Target: DUF4189 domain-containing protein from Gammaproteobacteria, possibly a single domain of it: MKERFAYLPLLLAVLIQAEARAEGRCPDGYFPIGGGSAGWEGCAPMGPGADGAQEPEPQLETRWGAVATADGALGVAAGQESQESAEQHALAHCQTHSEGKVCKVLIAYYNQCVAVAWGDGGSLWARSPDVYDAEDMALSNCQQKTTNCDIYYSACSYAERIQ

Starting minibinder: FDFSDFDPKNEREFNEAFMRAQQRLNEIQQRFGLDREDAKELYRLRRQIRKADPDDPERTELLEEFVILIEEILERAQ

Computed backbone of the complex, before any changes:
Amino acid sequence: MKERFAYLPLLLAVLIQAEARAEGRCPDGYFPIGGGSAGWEGCAPMGPGADGAQEPEPQLETRWGAVATADGALGVAAGQESQESAEQHALAHCQTHSEGKVCKVLIAYYNQCVAVAWGDGGSLWARSPDVYDAEDMALSNCQQKTTNCDIYYSACSYAERIQ
Amino acid sequence: FDFSDFDPKNEREFNEAFMRAQQRLNEIQQRFGLDREDAKELYRLRRQIRKADPDDPERTELLEEFVILIEEILERAQ
Repeated sequence: MKERFAYLPLLLAVLIQAEARAEGRCPDGYFPIGGGSAGWEGCAPMGPGADGAQEPEPQLETRWGAVATADGALGVAAGQESQESAEQHALAHCQTHSEGKVCKVLIAYYNQCVAVAWGDGGSLWARSPDVYDAEDMALSNCQQKTTNCDIYYSACSYAERIQ
Repeated sequence: FDFSDFDPKNEREFNEAFMRAQQRLNEIQQRFGLDREDAKELYRLRRQIRKADPDDPERTELLEEFVILIEEILERAQ
């Protein structure tokens, strides 16, 4: 009976680690939009006076970001009001650096963060509510597919509060 | 940045300087873009700073290197 306690702490640590990453937790100063029913829609900033623990219902706008790439060129956008706007801005930005290479959208994201890892075999990405988690995931994705992986870009495009 | 007005042992001042440097990195990416080697070095430094123990003496040196590289890139872009 008493030796069963030695295994419980190990199992709980594994379960806690998995649940914390899967639940779409927002970084300090942000709160989740939606949730509970697989309806999580990203993170939004807390308003002034969040110390009071009660916040009026904020009006929020979704903010999109995108990444576009070509051979060795990167274009980016964040804080855009639509997926189309984010993708067009990222493509236009990529084209200014591509010198005749055709840029393509790599990823679009909203109300959260993105990271792009670069390796010998190409670019890999991840999305997360937290930019450092996104980087860790992007590096892991890259390392599973190729070698010499480094972060090439990361950013956040959280929802915007309407004043 | 003016390091003469900065006390890196003060955690609040360190965090403010790091936040401002990260905002400037975002500006560079959005306005100019980064070449591959600059991006690799900047994001490597940022991760090292983030992961470093606040008591690690090299943490301040990493922040200084990060800020200096950002400023060098901004000067080249103008």

All structures and effects on binding described here are computed predictions, not laboratory measurements.

## Variant 1

In the binder's second helix, Arg36 packs against target Trp118 and Tyr152, while Arg46 and Arg47 form salt bridges with target Glu135. What does Arg36→Leu/Arg46→Met/Arg47→His do?

Prediction: It is expected to impair binding greatly. Leu36 keeps the aromatic contacts, but Met46 and His47 only graze the target. Removing positive charge beside an acidic surface may contribute. The starting design remains the parent sequence.

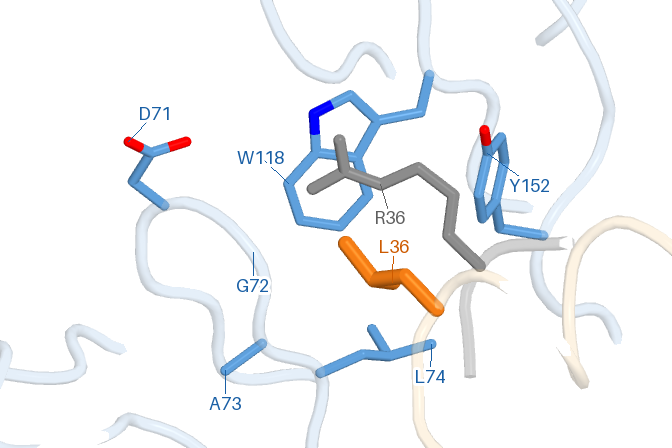
Arg36→Leu near target Trp118 and Tyr152, with the old side chain gray, the new one orange and target residues blue. Here and below, any dashes link polar atoms that lie close in one sampled model; only those that persist from model to model count as bonds in the text.

## Variant 2

Binder Gln29, in the first helix, touches target Tyr153 and makes a backbone hydrogen bond to target His93. Arg50, in the second, lies against target Tyr132. How does Gln29→Phe/Arg50→His fare?

Prediction: It is a better predicted binder and becomes the parent sequence. His50 stays on Tyr132, while Phe29 extends its packing to target Leu74, Val76 and Tyr152. Covering this hydrophobic patch plausibly helps, though the two mutations are not separated.

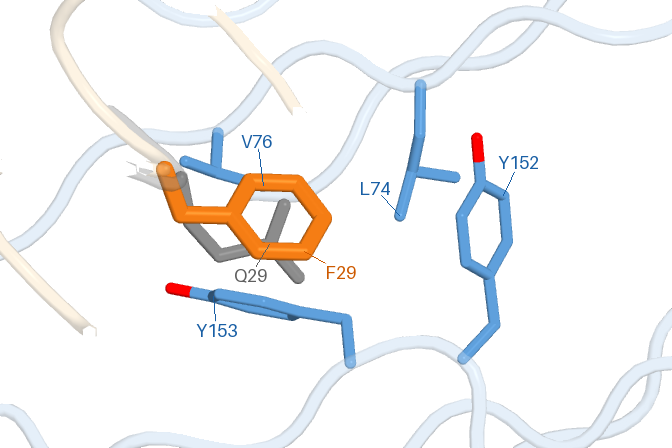
Gln29→Phe among target Leu74, Val76, Tyr152 and Tyr153, with the old binder laid onto the new pose.

## Variant 3

Binder Gln22 and loop residue Asp35 brush target Tyr132 and Tyr152, respectively, and Gln30 makes a backbone hydrogen bond to target His93. What follows from Gln22→Glu/Gln30→Glu/Asp35→Ser?

Prediction: The variant ranks higher and is the new parent sequence. Glu22 pairs with target Arg25 and hydrogen-bonds to Tyr132, as binder Arg46 now also does. Contacts at 30 and 35 are unchanged, so the added polar bonds may explain the gain.

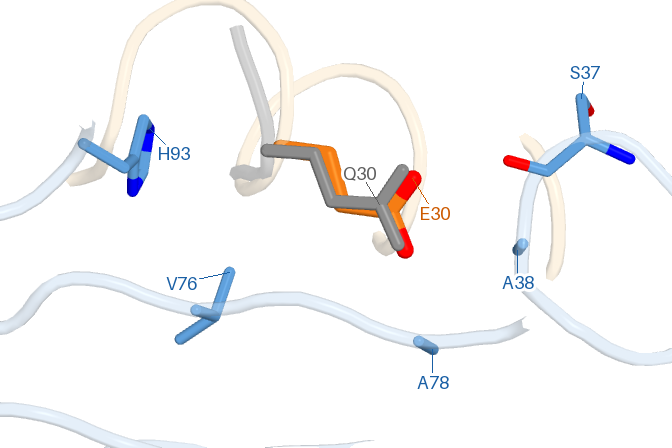
Gln30→Glu near target Val76, Ala78 and His93.

## Variant 4

In the binder's first helix, Phe18 lightly touches target Tyr132, and Gln23 skims target Ala38. What is the effect of Phe18→Tyr/Gln23→Leu?

Prediction: It ranks far lower and is dropped. Tyr18 hydrogen-bonds to Tyr132 and Leu23 packs on target Ser37 and Ala38, but the binder shifts and its Arg46 leaves Tyr132. The new contacts may come at the expense of the overall fit.

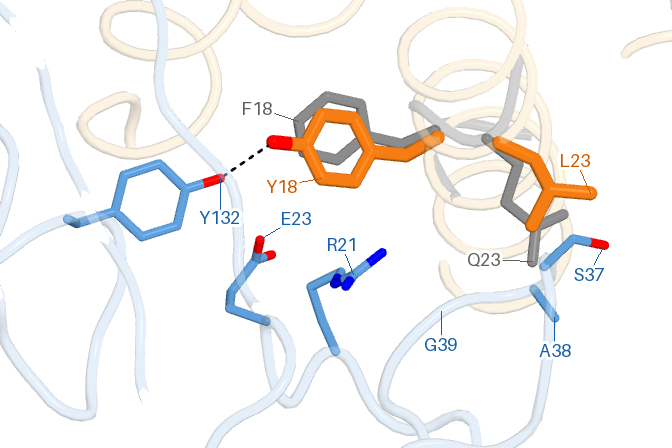
Phe18→Tyr/Gln23→Leu near target Ser37, Ala38 and Tyr132, with the old binder laid onto the new pose.

## Variant 5

Binder Ser35 grazes target Tyr152, Arg36 rests on target Trp118 and Tyr152, and Arg46 bonds to target Tyr132, Glu135 and Ser154. How does the all-hydrophobic set Ser35→Phe/Arg36→Met/Arg46→Phe compare?

Prediction: It is a much poorer predicted binder, and the parent sequence stays. The variant cannot be placed reliably on the target, so no contacts are available to explain the drop.

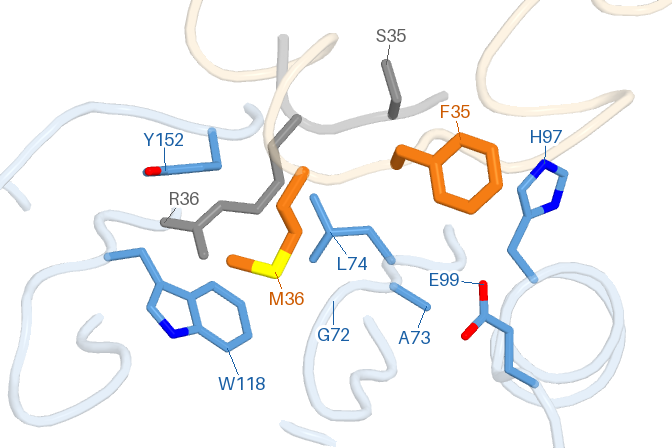
Ser35→Phe/Arg36→Met near target His97, Trp118 and Tyr152.

## Variant 6

Binder Glu30 makes a backbone hydrogen bond to target His93, Arg36 covers target Trp118 and Tyr152, and Arg46 pairs with target Glu135. What about Glu30→Asp/Arg36→Glu/Arg46→Asn?

Prediction: These mutations are expected to impair binding severely and are discarded. The binder's position is too uncertain to interpret, although losing two arginines could be unfavorable against a largely acidic site.

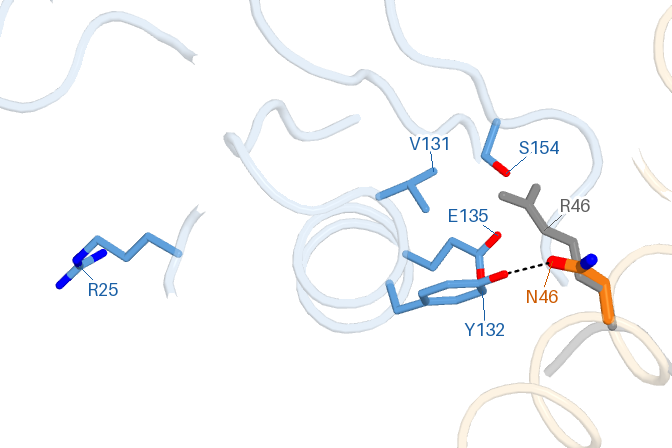
Arg46→Asn near target Tyr132, Glu135 and Ser154.

## Variant 7

Along the binder's second helix, Ala39 sits against target Tyr152, Arg47 forms salt bridges with target Glu135 and Asp136, and His50 packs on target Tyr132. What does Ala39→Ile/Arg47→Lys/His50→Lys bring?

Prediction: It ranks far below the parent sequence, which is kept. No dependable pose emerges. Isoleucine may be too bulky, or lysine may not reproduce arginine's broad hydrogen bonding, but both are conjecture.

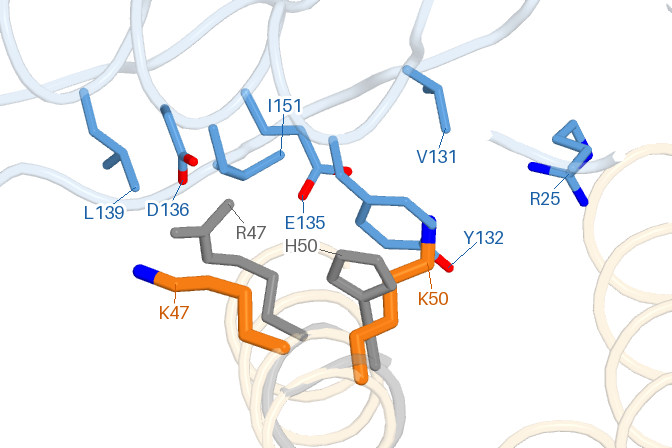
Arg47→Lys/His50→Lys near target Tyr132, Glu135 and Asp136, with the variant laid onto the earlier design's pose.

## Variant 8

Binder Asn15, Glu41 and Ile73, one in each helix, make no lasting contact with the target. How does Asn15→Gln/Glu41→Pro/Ile73→Val perform?

Prediction: It is expected to improve binding and becomes the parent sequence. The new residues also stay clear of the target, but the pose shifts and binder Arg44 gains a salt bridge to target Asp150. The benefit seems indirect and cannot be assigned to one mutation.

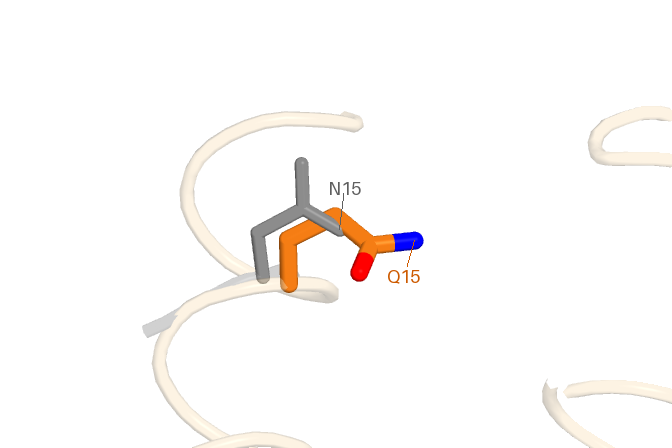
Asn15→Gln, with no target residue close enough to be drawn.

## Variant 9

Binder Phe29 covers target Leu74, Val76, Tyr152 and Tyr153. Tyr43 lies along target Ile151 to Tyr153 and hydrogen-bonds to the backbone of target Ser154. What happens with Phe29→Gly/Tyr43→Gln?

Prediction: The variant ranks much lower and is set aside. Gly29 retains only its backbone bond to target His93, and Gln43 reaches Ile151 and Tyr152 but no further. Losing both rings probably leaves the target's strands poorly covered.

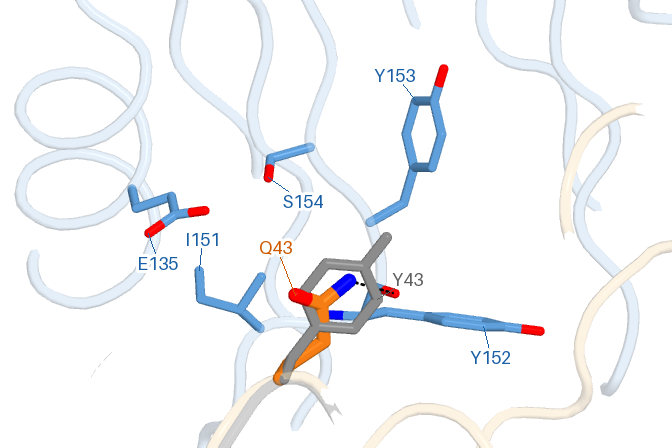
Tyr43→Gln beside target Ile151, Tyr152, Tyr153 and Ser154.

## Variant 10

Binder Phe18 brushes target Tyr132, while Arg46 bonds to target Tyr132, Glu135 and Ser154. What comes of Phe18→Trp/Arg46→Glu?

Prediction: The ranking is about the same, and the parent sequence stands. Trp18 remains peripheral. Glu46 still packs on Tyr132 but gives up the polar bonds and sits near the like-charged Glu135. The contacts do not explain this tolerance, which suggests the salt bridge at 46 is dispensable.

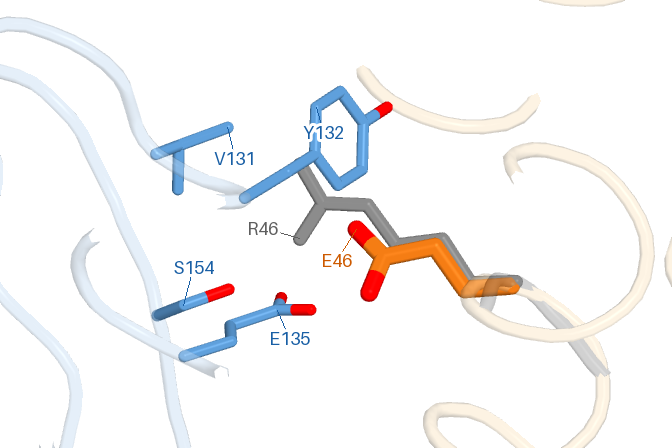
Arg46→Glu near target Tyr132, Glu135 and Ser154.

## Variant 11

Binder Glu22 hydrogen-bonds to target Tyr132, Ala39 touches target Tyr152, and Tyr43 spans target Ile151 to Ser154. Where does Glu22→Lys/Ala39→Ile/Tyr43→Asp rank?

Prediction: Far lower, so it is not kept. Lys22 switches to Ser154, Ile39 stays on Tyr152, and binder Arg46 loses Tyr132 and Ser154. Asp43 holds only Ile151 and approaches the like-charged target Asp150. Lost aromatic packing and repulsion are plausible causes.

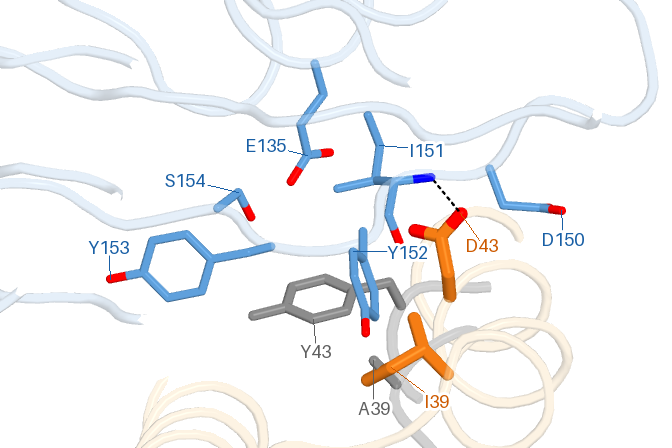
Ala39→Ile/Tyr43→Asp along target Asp150 to Ser154.

## Variant 12

Binder Pro8 sits in a loop with no steady target contact, Phe29 covers the patch around target Leu74 and Val76, and Arg46 pairs with target Glu135. What does Pro8→Leu/Phe29→Gln/Arg46→Lys change?

Prediction: Modelled binding is roughly unchanged, and the parent sequence is retained. Leu8 makes no lasting contact, and Lys46 keeps the salt bridge. Gln29 leaves Leu74 and Val76 but packs on target Tyr153 and hydrogen-bonds to the backbone of target Tyr152, which may compensate.

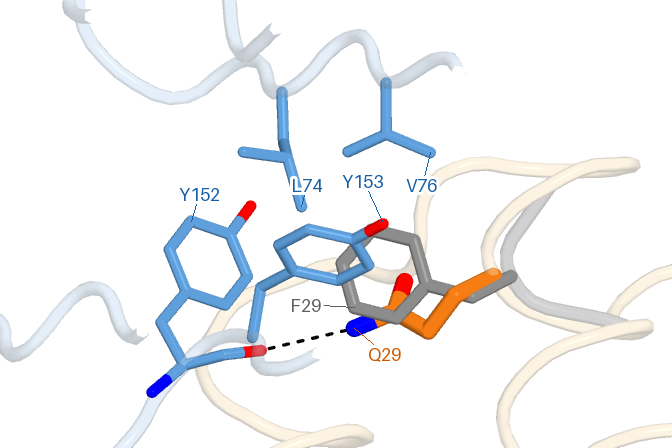
Phe29→Gln near target Leu74, Val76, Tyr152 and Tyr153.

## Variant 13

Binder Phe29 and Arg36 both pack on target Tyr152, with Phe29 also reaching target Leu74 and Val76, and Arg36 target Trp118. How do the smaller side chains of Phe29→Val/Arg36→Ala fare?

Prediction: This is a poorer predicted binder and is not carried forward. The pose shifts, Val29 packs only on target Tyr153, and Ala36 keeps Tyr152 but loses Trp118. Reduced surface coverage is a likely reason.

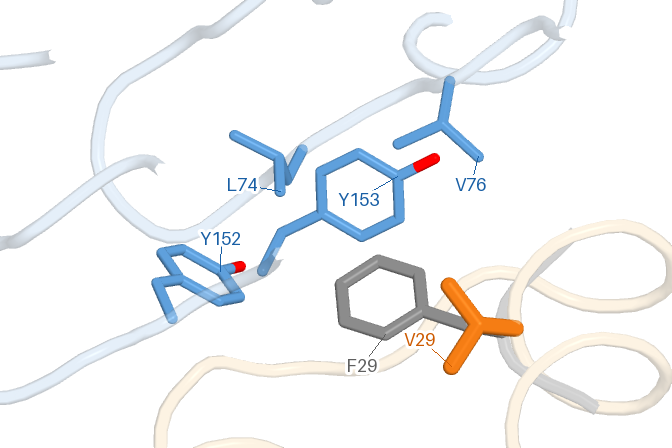
Phe29→Val near target Leu74, Val76, Tyr152 and Tyr153.

## Variant 14

Binder Phe29 lies on the hydrophobic patch, Ser35 skims target Tyr152, and Arg47 forms salt bridges with target Glu135 and Asp136. What is expected of Phe29→Tyr/Ser35→Arg/Arg47→His?

Prediction: A large impairment of binding is modelled, leaving the parent sequence in place. Tyr29 preserves most of the packing, and Arg35 hardly meets the target. His47 offers the two acids only hydrogen bonds and loses target Leu139. Histidine's shorter reach and mostly neutral state may be responsible.

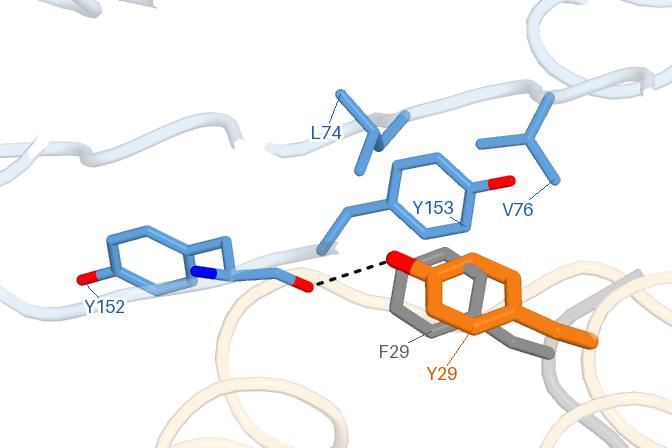
Phe29→Tyr near target Leu74, Val76, Tyr152 and Tyr153.

## Variant 15

Binder Phe29 contacts target Leu74, Val76, Tyr152 and Tyr153, Arg36 rests on target Trp118 and Tyr152, and Arg46 pairs with target Glu135. What results from Phe29→Leu/Arg36→Lys/Arg46→Lys?

Prediction: It ranks far lower and is dropped. Leu29 touches only Tyr153, while both lysines keep most of the arginines' contacts. Since Lys46 is tolerated in variant 12, suspicion falls on positions 29 and 36.

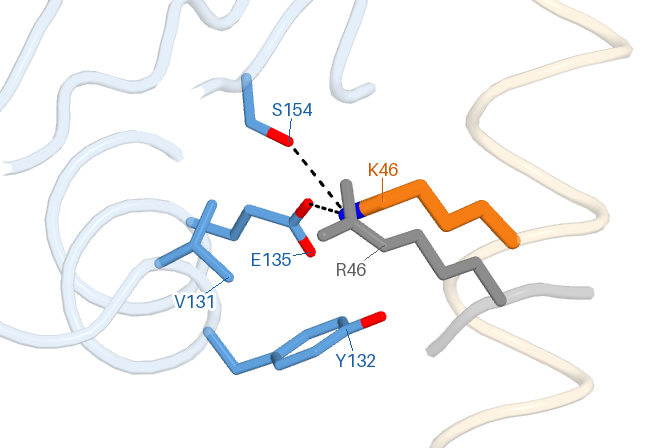
Arg46→Lys near target Tyr132, Glu135 and Ser154.

## Variant 16

Binder Ala17, in the first helix, has no steady target contact, whereas Arg46 bonds to target Tyr132, Glu135 and Ser154. How does Ala17→Val/Arg46→Lys compare?

Prediction: It ranks about level, and the parent sequence stays. Val17 remains outside the interface. Lys46 keeps the Tyr132 packing and Glu135 salt bridge but loses the hydrogen bonds to Tyr132 and Ser154, which therefore seem to matter little.

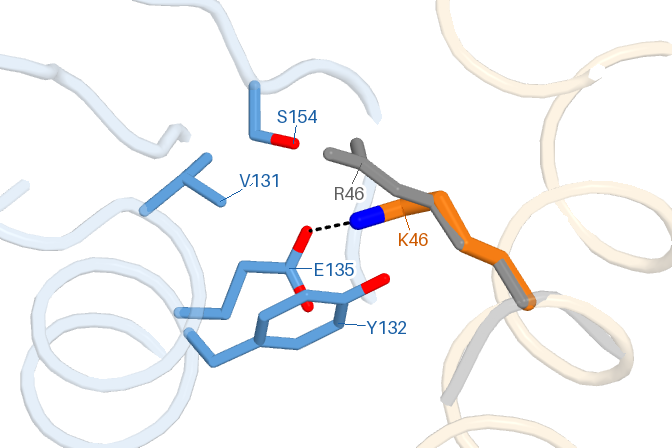
Arg46→Lys beside target Val131, Tyr132, Glu135 and Ser154.

## What does this target want from a binder?

The best design is variant 8, which also carries the mutations of variants 2 and 3. It ranks far above the start, with a confidently predicted interface: FDFSDFDPKNEREFQEAFMRAEQRLNEIFERFGLSREDAKPLYRLRRQIHKADPDDPERTELLEEFVILIEEVLERAQ

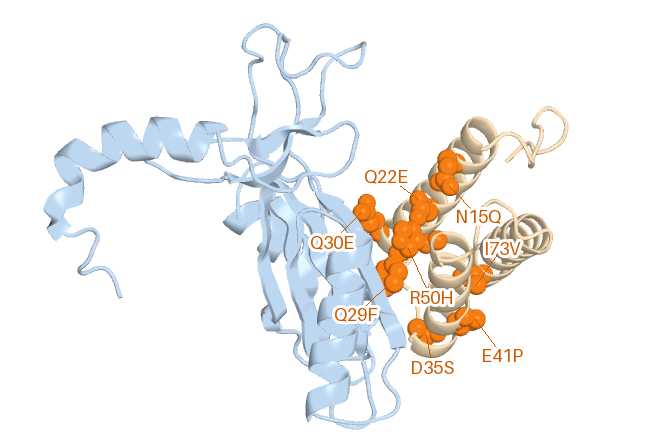
The final complex, with the target pale blue, the binder pale orange and side chains that differ from the start as orange spheres.

The predictions favor broad coverage of the target's strands: binder Tyr43 along target Ile151 to Ser154, a small Ala39 against target Tyr152, and Arg36 on target Trp118 and Tyr152. Binder Phe29 suits the patch around target Leu74 and Val76, although glutamine can be tolerated there.

They also favor arginines facing the target's acids, with binder Arg47 at Glu135 and Asp136 and binder Arg44 at Asp150. Binder Glu22 and His50 engage target Tyr132. Binder position 46 is more forgiving, with lysine and even glutamate appearing in variants that hold their rank.

The changes to avoid are replacing binder Arg36, Tyr43 or Arg47, enlarging Ala39 to isoleucine, and putting glycine, valine, leucine or tyrosine at 29. Every variant containing one of these ranks lower, though always alongside other mutations, so their individual costs remain inferences.